A Nanobody Against the Carbon Storage Regulator of Gimesia, One Substitution at a Time

The surface that this binder covers is built mainly from two strands of the target, Leu42 to Leu46 and Thr50 to Ile54, with Ile33 and nearby loops at the edge. It is a mixed surface. Ile33, Phe35, Ile39, Leu42, Met52 and Ile54 offer greasy contacts, while Glu38, Glu43, Asp44, Glu53 and Asp56 bring negative charge. The target is the carbon storage regulator from Gimesia, a member of a family of RNA-binding proteins that control translation.

Target sequence: MFVISRKTNESVFINELEVTVGWIRFNKVQLIIGFDDEIAPLEDILYESTKMEIGDEISIIAVHITKDKVRLGIDAPRGTRIDRSKGPES

The binder is a nanobody, numbered here sequentially along its chain.

Starting binder sequence: QVQLVESGGGLVQAGGSLRLSCAASGATFELPFMTWFRQAPGKEREFVAAVNPEDGATTYLPSVKGRFTISRDNAKNTVYLQMSSLKPEDTAVYYCGGIFRKRGVTPTIRFYWGQGTQVTVSS

The predicted pose of the binder on its target:
């Protein structure tokens, strides 16, 4: 499991998938899921210690939520690129 | 379980028109996005059009903008792609794709694709 802390408007990239932290509240956080340039992002709410599933192989857990950041745990297949910045597009 | 079935493909002369249909069976849920993409032999898959179910906003590949129209019939869980002014370079297998979501304690996003329908535009 890859673990990363993010503040509002910060992103983590899982291959080409962009996960952006929106608003942060007590025990819940808004996540904004971007797929590609042509499709509007999806938003949903993730509660602390619960997980979001994306496709068959990716899950994101809100491990811990504080006033100003969320600690995300990301499970993904071996070889999956997880990064703070967008990777090369080609 | 969700299945997407495309229909309406065929052979048409350049300048002609076709309407593709994509019916979603398994019938249940929020269909947050329905998309069309295409793939010609030996080429990468290419995005064609999408419609956002929340506000009806549409997005098009620049080369088809003004010629193709994506629309949606919520009562039939069906998305259409009206193709006009067809060109030989539009020849491809056209696939309908969908992004389906389930809200709640475990939010879930799933991706489904149809089997494709062949469109062939003769010059």
């Amino acid at each position: 499991m890859f673990v990363i802390s993010r503040k509002t408007n910060e992103s983590v990239f899982i291959n080409e998938l962009e996960v952006t932290v929106g608003w942060i509240r007590f025990n819940k956080v808004q996540l904004i899921i971007g797929f590609d340039d042509e499709i509007a992002p999806l938003e949903d709410i993730l509660y602390e210690s619960t997980k979001m599933e994306i496709g068959d192989e990716i899950s994101i857990i809100a491990v811990h939520i504080t006033k100003d950041k969320v600690r995300l745990g990301i499970d993904a297949p071996r070889g999956t690129r997880i990064d703070r910045s967008k990777g090369p597009e080609s | 379980q969700v299945q997407l079935v495309e229909s309406g493909g065929g052979l048409v002369q350049a300048g002609g028109s076709l309407r593709l249909s994509c019916a979603a069976s398994g019938a249940t849920f929020e269909l947050p996005f329905m998309t069309w993409f295409r793939q010609a032999p030996g080429k990468e898959r290419e995005f064609v059009a999408a419609v956002n179910p929340e506000d009806g906003a549409t997005t098009y590949l620049p080369s088809v903008k003004g010629r193709f129209t994506i629309s949606r019939d919520n009562a039939k869980n069906t998305v259409y792609l009206q193709m006009s002014s067809l060109k030989p370079e539009d020849t491809a297998v056209y696939y309908c794709g969908g992004i389906f979501r389930k809200r709640g304690v475990t939010p879930t996003i799933r991706f489904y694709w149809g089997q494709g329908t062949q469109v062939t535009v003769s010059s």

In the starting model, the CDR3 loop did most of the work. Pro107 and Ile109 formed backbone-to-backbone hydrogen bonds with the target, Ile99, Ile109 and Phe111 covered greasy residues, and Arg103 and Arg110 paired with acids. Pro32, Phe33 and Thr35 of CDR1 added contacts around Ile39 and Leu42. Structures and binding outcomes alike are computed estimates, and only experiments could confirm them.

Each trial changed the baseline, meaning the best design so far, and a substitution was carried forward only if it improved the prediction.

1. Trial 1 made the substitution Ala57 to Ser in CDR2. Ala57 had no steady contact with the target. The change was predicted to be harmless, neither gaining nor losing noticeably, and the baseline stayed as it was. Ser57 made no steady contact either, which probably explains why a small added hydroxyl mattered so little.

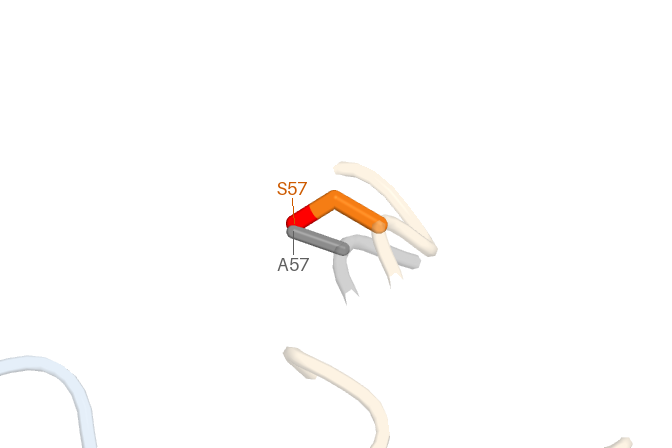
Close-up of Ala57 to Ser, with the old side chain in gray and the new one in orange; target residues are shown in blue, but none is close enough to be drawn here. The close-ups each come from a single predicted structure, whose polar contacts are dashed; a bond that most other predictions lack is treated as absent in the text.

2. Trial 2 turned to CDR3 with Arg101 to Asn. The arginine side chain had hydrogen-bonded to the backbone of the target's Glu43. The variant was a far poorer predicted binder, and Arg101 was kept. The model could not place Asn101 with confidence, so its contacts are unknown. One inference is that a short, polar side chain was a weak substitute for a long one here.

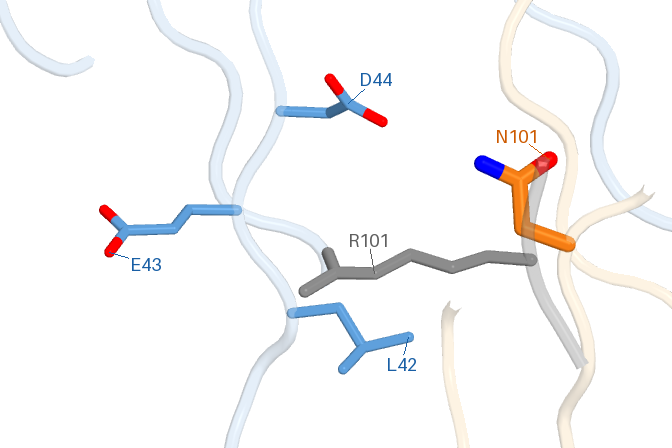
Close-up of Arg101 to Asn, the variant laid onto the earlier design's pose, with the target's Leu42, Glu43 and Asp44.

3. Trial 3 tested Leu31 to Asn in CDR1, where the leucine had no steady contact with the target. This substitution, too, was predicted to be harmless, with no real change in binding, and it was not carried forward. Asn31 also stayed clear of the target, so a switch from greasy to polar probably had little to act on.

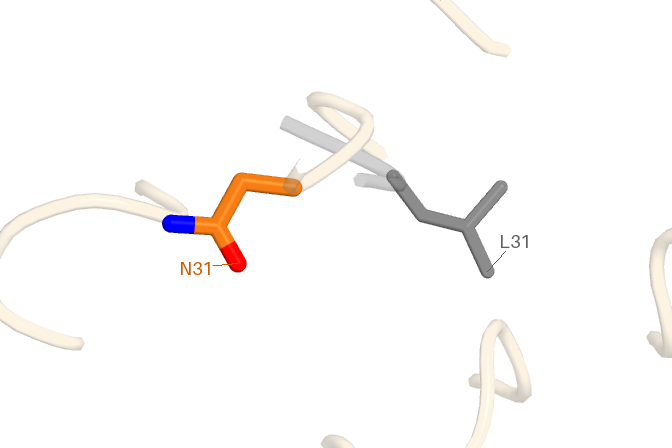
Close-up of Leu31 to Asn, with no target residue close enough to be drawn.

4. Trial 4 replaced its neighbor, Pro32 to Ala. Pro32 had rested against the target's Leu42. The substitution was predicted to be helpful, and Ala32 joined the baseline. Alanine kept the contact with Leu42, although Arg103 lost its salt bridge with Asp44. The contacts therefore do not explain the gain; perhaps the loop settled better without proline's rigid ring.

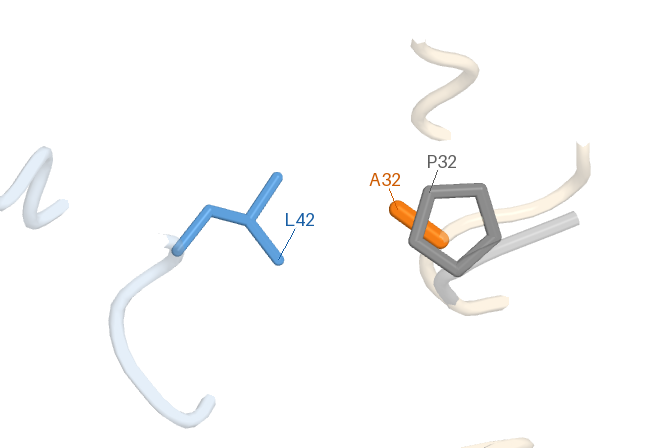
Close-up of Pro32 to Ala beside the target's Leu42.

5. Trial 5 returned to position 101 with Arg101 to Leu. In the new baseline, Arg101 hydrogen-bonded to the backbone of Glu43 and also formed a salt bridge with Asp44. The leucine variant was a poorer predicted binder, so the arginine remained. Leu101 made only slight contact with Asp44. Arg103 took up both of the lost interactions, yet this did not rescue the prediction; losing a positive charge beside two acids may have been the cost.

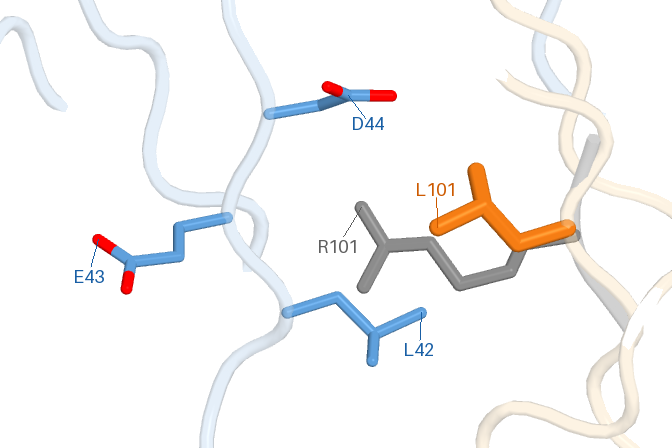
Close-up of Arg101 to Leu near the target's Leu42, Glu43 and Asp44.

6. Trial 6 tried Thr108 to Ser, also in CDR3. Thr108 had lain against the target's Glu53. The change was predicted to be harmful and was dropped. Ser108 still touched Glu53, but Thr106 no longer did, while Thr59 gained a side-chain hydrogen bond to the backbone of Glu38. Serine lacks threonine's methyl group, and that small loss of greasy surface may have counted.

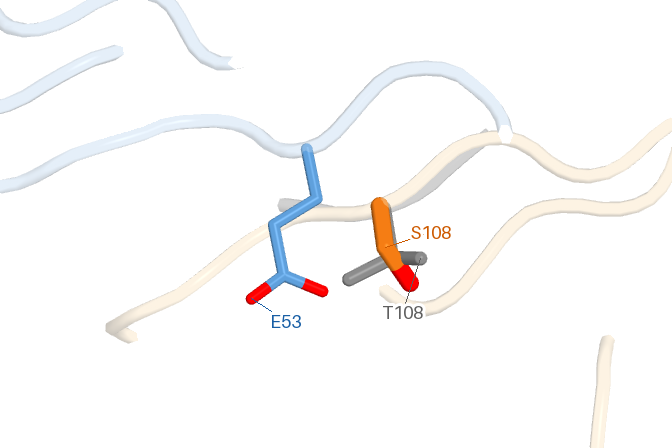
Close-up of Thr108 to Ser beside the target's Glu53.

7. Trial 7 combined two substitutions, Leu31 to Asn in CDR1 and Asp55 to Ser in CDR2. Neither original residue had a steady contact with the target. Together they gave a poorer predicted binder, and neither was kept. The new residues made no steady contacts, but elsewhere Ala32 lost Leu42 and Arg101 lost its salt bridge with Asp44. Phe47 gained Ile39, and Thr59 gained a hydrogen bond to the backbone of Glu38. Asn31 alone had been neutral in the starting design, which casts suspicion on Ser55 or on the pairing, but no trial separated them here.

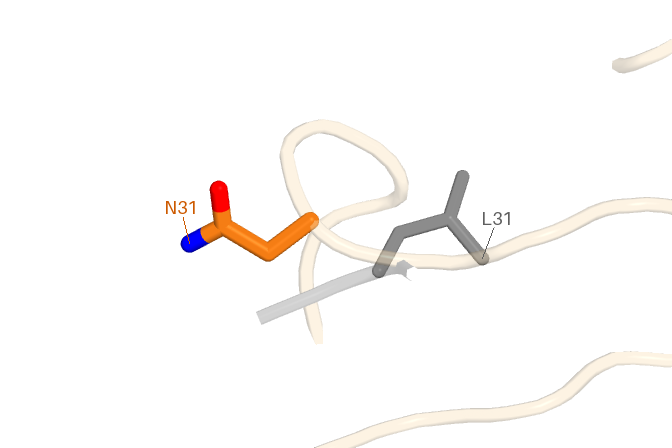
Close-up of Leu31 to Asn from this pair, with no target residue close enough to be drawn.

8. Trial 8 repeated Ala57 to Ser, now with Ala32 in the baseline. Ala57 still had no steady contact with the target. Binding was again predicted to be essentially unchanged, and Ala57 stayed. Ser57 reached nothing on the target, in keeping with a position that lies outside the working interface.

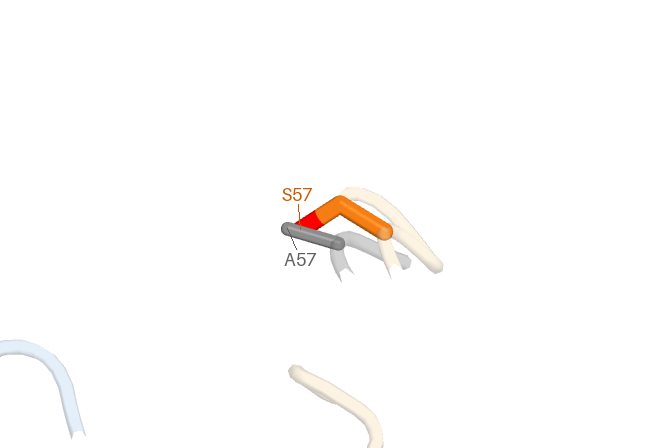
Close-up of Ala57 to Ser in the updated baseline, with no target residue close enough to be drawn.

9. Trial 9 paired Glu30 to Asp with Phe33 to Ile, both in CDR1. Glu30 had no steady contact, whereas Phe33 sat against the target's Ile39. The pair was a better predicted binder, and both substitutions entered the baseline. Asp30 still touched nothing steadily, while Ile33 reached Leu42 as well as Ile39. Arg103 gained salt bridges with Glu43 and Asp44, Phe47 gained Ile39, and Arg101 lost its salt bridge with Asp44. A compact aliphatic side chain may suit this aliphatic patch, but the two changes were never tested apart.

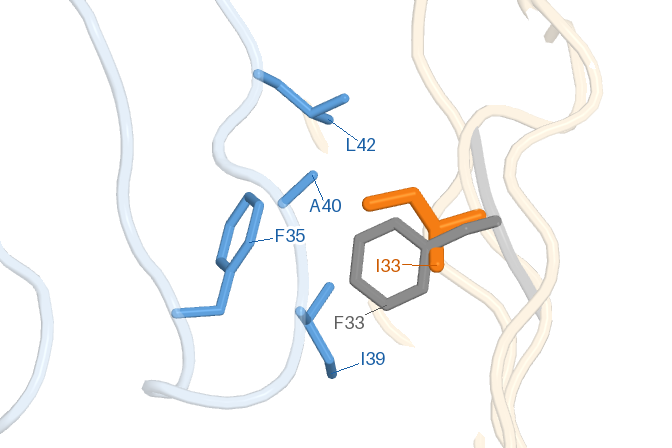
Close-up of Phe33 to Ile near the target's Phe35, Ile39, Ala40 and Leu42.

10. Trial 10 changed two neighbors in CDR3, Thr106 to Trp and Pro107 to Arg. Thr106 had touched Lys51 and Glu53. Pro107 had lain against Asp44, Leu46 and Met52 and shared a backbone-to-backbone hydrogen bond with Glu53. The double variant was predicted to be severely harmful and was rejected. Neither new side chain could be placed confidently. Two much larger side chains may simply have been too much for this spot, but the trial cannot say which did the damage.

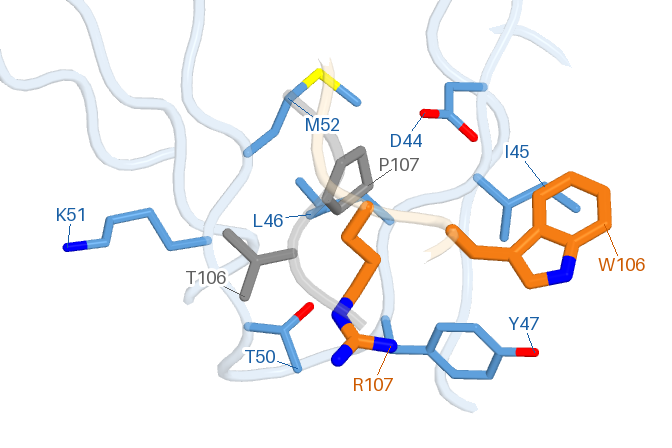
Close-up of Thr106 to Trp and Pro107 to Arg, with Asp44, Leu46, Lys51 and Met52 among the target residues drawn.

11. Trial 11 made the substitution Thr108 to Ile. The threonine had been in contact with Glu53. The outcome was level with the baseline, a harmless change by prediction, and Thr108 stayed. Ile108 kept Glu53 in reach. Thr106 lost its contacts with Lys51 and Glu53, while Arg101 regained a salt bridge with Asp44. Isoleucine, like threonine but unlike serine, carries a methyl group at the branch, which may be why it was tolerated.

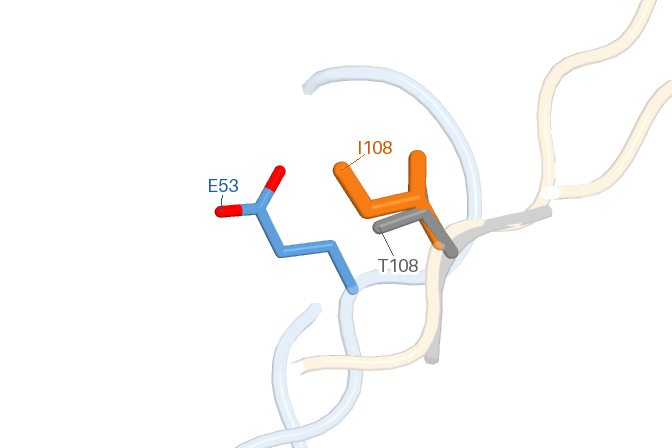
Close-up of Thr108 to Ile beside the target's Glu53.

12. Trial 12 took Pro107 to Arg by itself. The proline's contacts were those described in trial 10. The variant was a far poorer predicted binder, so arginine at 107 was damaging without any help from Trp106. Arg107 actually made new bonds: a salt bridge with Asp44, a side-chain hydrogen bond to the backbone of Ile45, and backbone-to-backbone hydrogen bonds with Lys51 and Glu53. But Arg103 lost both its salt bridges, and Ile109 lost Ile33. A bulky, charged side chain probably disturbed more than it added.

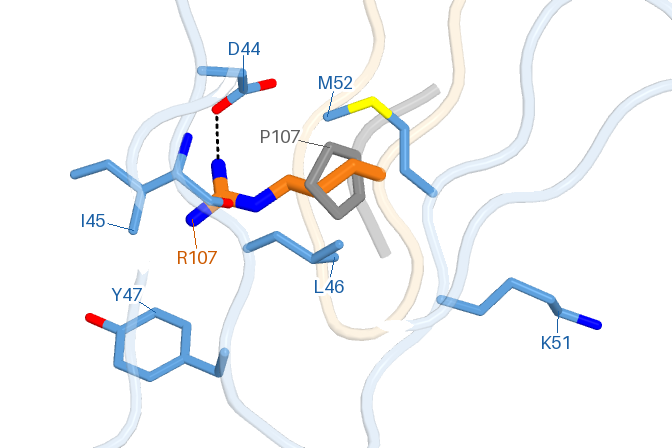
Close-up of Pro107 to Arg, with Asp44, Ile45, Leu46 and Met52 among the target residues drawn.

13. Trial 13 tested Ile99 to Phe in CDR3. Ile99 had lain against the target's Phe35. The prediction fell sharply, a strongly harmful result, and isoleucine was retained. Phe99 still touched Phe35, so the listed contacts do not account for the drop. The larger, flat ring may have fitted poorly in the space that isoleucine filled.

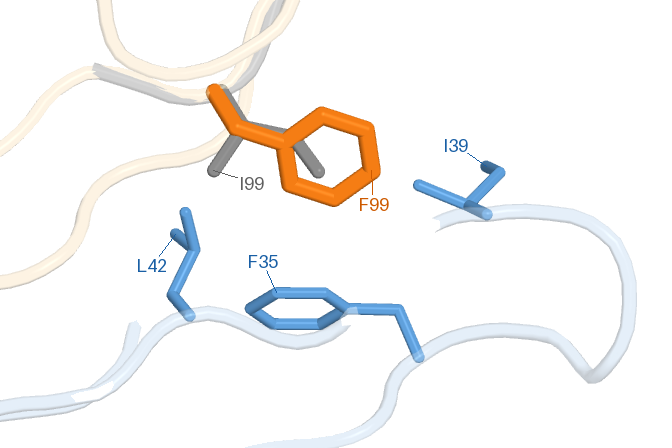
Close-up of Ile99 to Phe near the target's Phe35, Ile39 and Leu42.

14. Trial 14 repeated Arg101 to Leu, now with Asp30 and Ile33 in place. Arg101 had touched Leu42 and hydrogen-bonded to the backbone of Glu43, but no longer had a salt bridge with Asp44. This time the leucine variant was a better predicted binder, and Leu101 was carried forward. It made only slight contact with Leu42, Glu43 and Asp44. Ile99 gained Ile39 and Arg103 gained contact with Asp44, while Ala32 lost Leu42 and Phe47 lost Ile39. With Arg101's salt bridge already gone, the swap probably cost less than in trial 5.

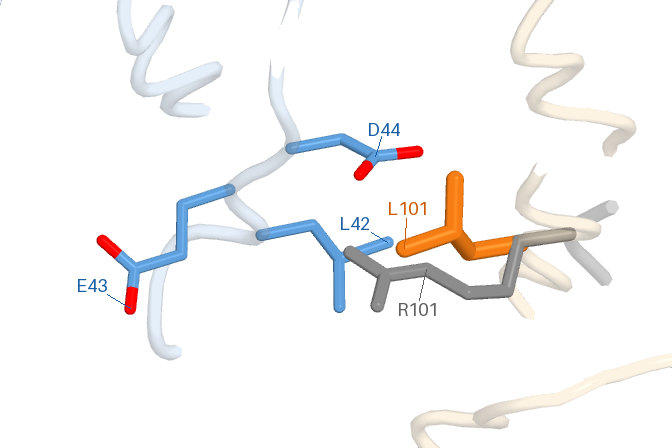
Close-up of Arg101 to Leu in the updated baseline, with the target's Leu42, Glu43 and Asp44.

15. Trial 15 tried Pro107 to Glu. Pro107 now touched Asp44 and Met52 and kept its backbone-to-backbone hydrogen bond with Glu53. The substitution was predicted to be very harmful, and proline stayed. Glu107 had no reliable placement. As with arginine, a charged side chain probably gave up proline's compact, greasy fit; here the charge also matched that of the nearby acids.

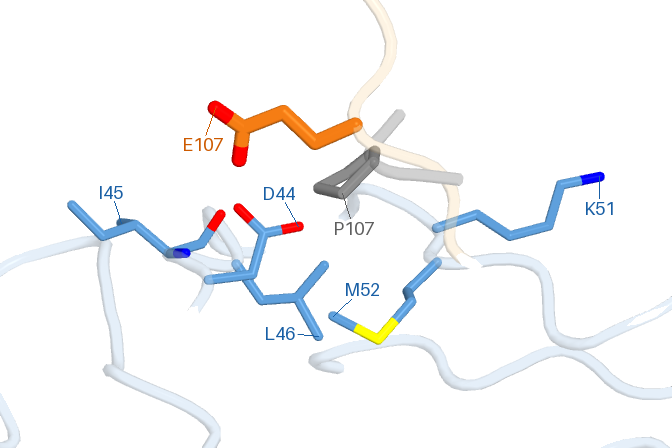
Close-up of Pro107 to Glu, with the target's Asp44, Ile45, Leu46, Lys51 and Met52.

16. Trial 16 changed Ile99 to Val, removing a single methylene group. Ile99 had touched Phe35 and Ile39. Even so, the variant was a much poorer predicted binder and was discarded. Val99 kept Phe35 but exchanged Ile39 for Leu42. The shorter side chain may have left part of the space unfilled.

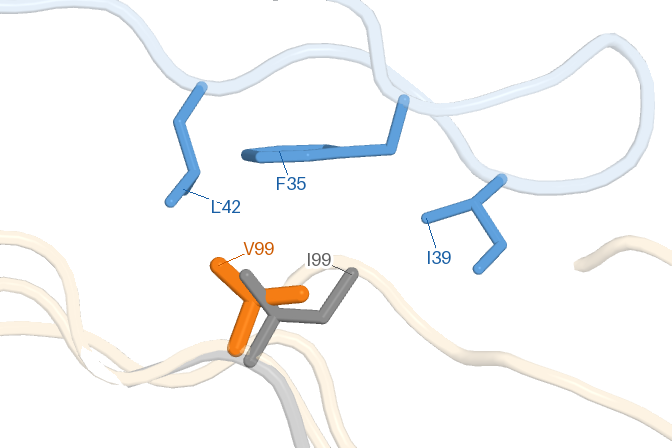
Close-up of Ile99 to Val near the target's Phe35, Ile39 and Leu42.

17. Trial 17 altered the recently adopted residue, Leu101 to Thr. Leu101 had only grazed Leu42, Glu43 and Asp44. The change was predicted to be markedly harmful, and leucine stayed. Thr101 rested against Leu42, so contacts alone do not explain the loss. Threonine is shorter and more polar, and it may have offered too little greasy surface.

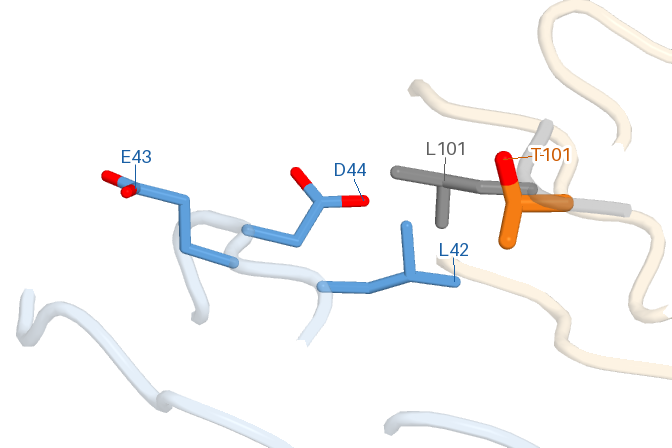
Close-up of Leu101 to Thr near the target's Leu42, Glu43 and Asp44.

18. Trial 18 put leucine at position 99, Ile99 to Leu. The isoleucine had touched Phe35 and Ile39. The result was a far poorer predicted binder, and Ile99 was kept. Leu99 held Phe35 but met Leu42 instead of Ile39. Ile33 gained Ala40 and Pro41, and Phe47 gained Ile39, but Ile109 lost Phe35, Arg110 its salt bridge with Glu53, and Phe111 its contact with Ile54. Leucine is the same size as isoleucine but branches differently, so shape probably mattered.

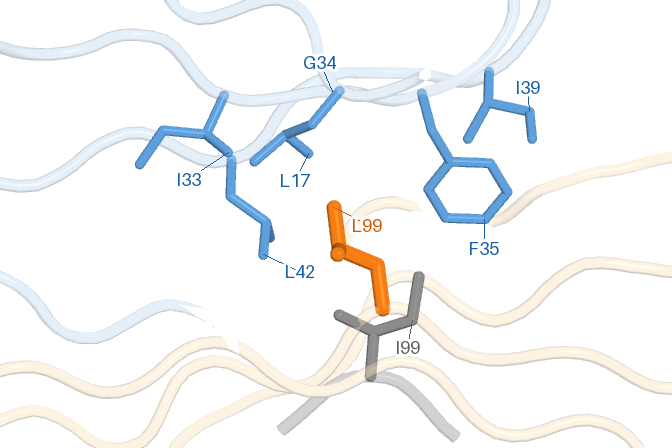
Close-up of Ile99 to Leu, with Ile33, Phe35, Ile39 and Leu42 among the target residues drawn.

The overall best was the design from trial 14, which carried Asp30, Ala32, Ile33 and Leu101. It was predicted to bind far better than the starting design, and its interface was modelled with confidence.

Final binder sequence: QVQLVESGGGLVQAGGSLRLSCAASGATFDLAIMTWFRQAPGKEREFVAAVNPEDGATTYLPSVKGRFTISRDNAKNTVYLQMSSLKPEDTAVYYCGGIFLKRGVTPTIRFYWGQGTQVTVSS

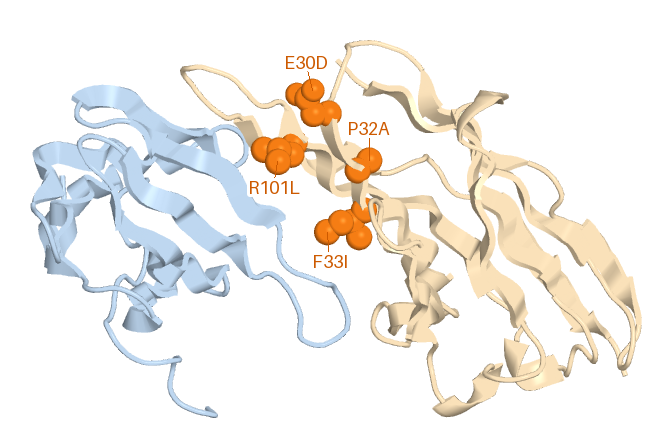
The whole final complex, with the target in pale blue, the binder in pale orange, and the side chains that differ from the start as orange spheres.

What does this target want from a binder? The predictions favor a CDR3 that lies along the strand from Thr50 to Ile54, with Pro107 and Ile109 sharing backbone hydrogen bonds with Glu53 and Gly55. Position 107 wants compact, uncharged proline: arginine and glutamate both failed badly. Position 99 wants isoleucine itself, since phenylalanine, valine and leucine were all much poorer. Position 101 depends on its surroundings. Leucine hurt in one baseline and helped in a later one, while the short, polar asparagine and threonine did badly where each was tried. At 108, threonine and isoleucine were equivalent, and serine was poorer.

In CDR1, alanine at 32 was favored over proline. Isoleucine at 33 looks suitable, but it arrived with Asp30, so the credit remains shared. Positions 31 and 57 tolerated a polar residue when changed alone; Ser55 remains in doubt because it was tested only alongside Asn31, as does Trp106, tried only with Arg107.

Other contacts were never tested by substitution, so their value is inferred from the model. Arg103 meets Asp44, Arg110 pairs with Glu53 and Asp56, and Ile109 and Phe111 cover Phe35 and Ile54. The sensible course is to keep positive charge facing the acids and well-shaped greasy side chains facing the greasy patch, and to avoid placing a charge at 107 or reshaping 99.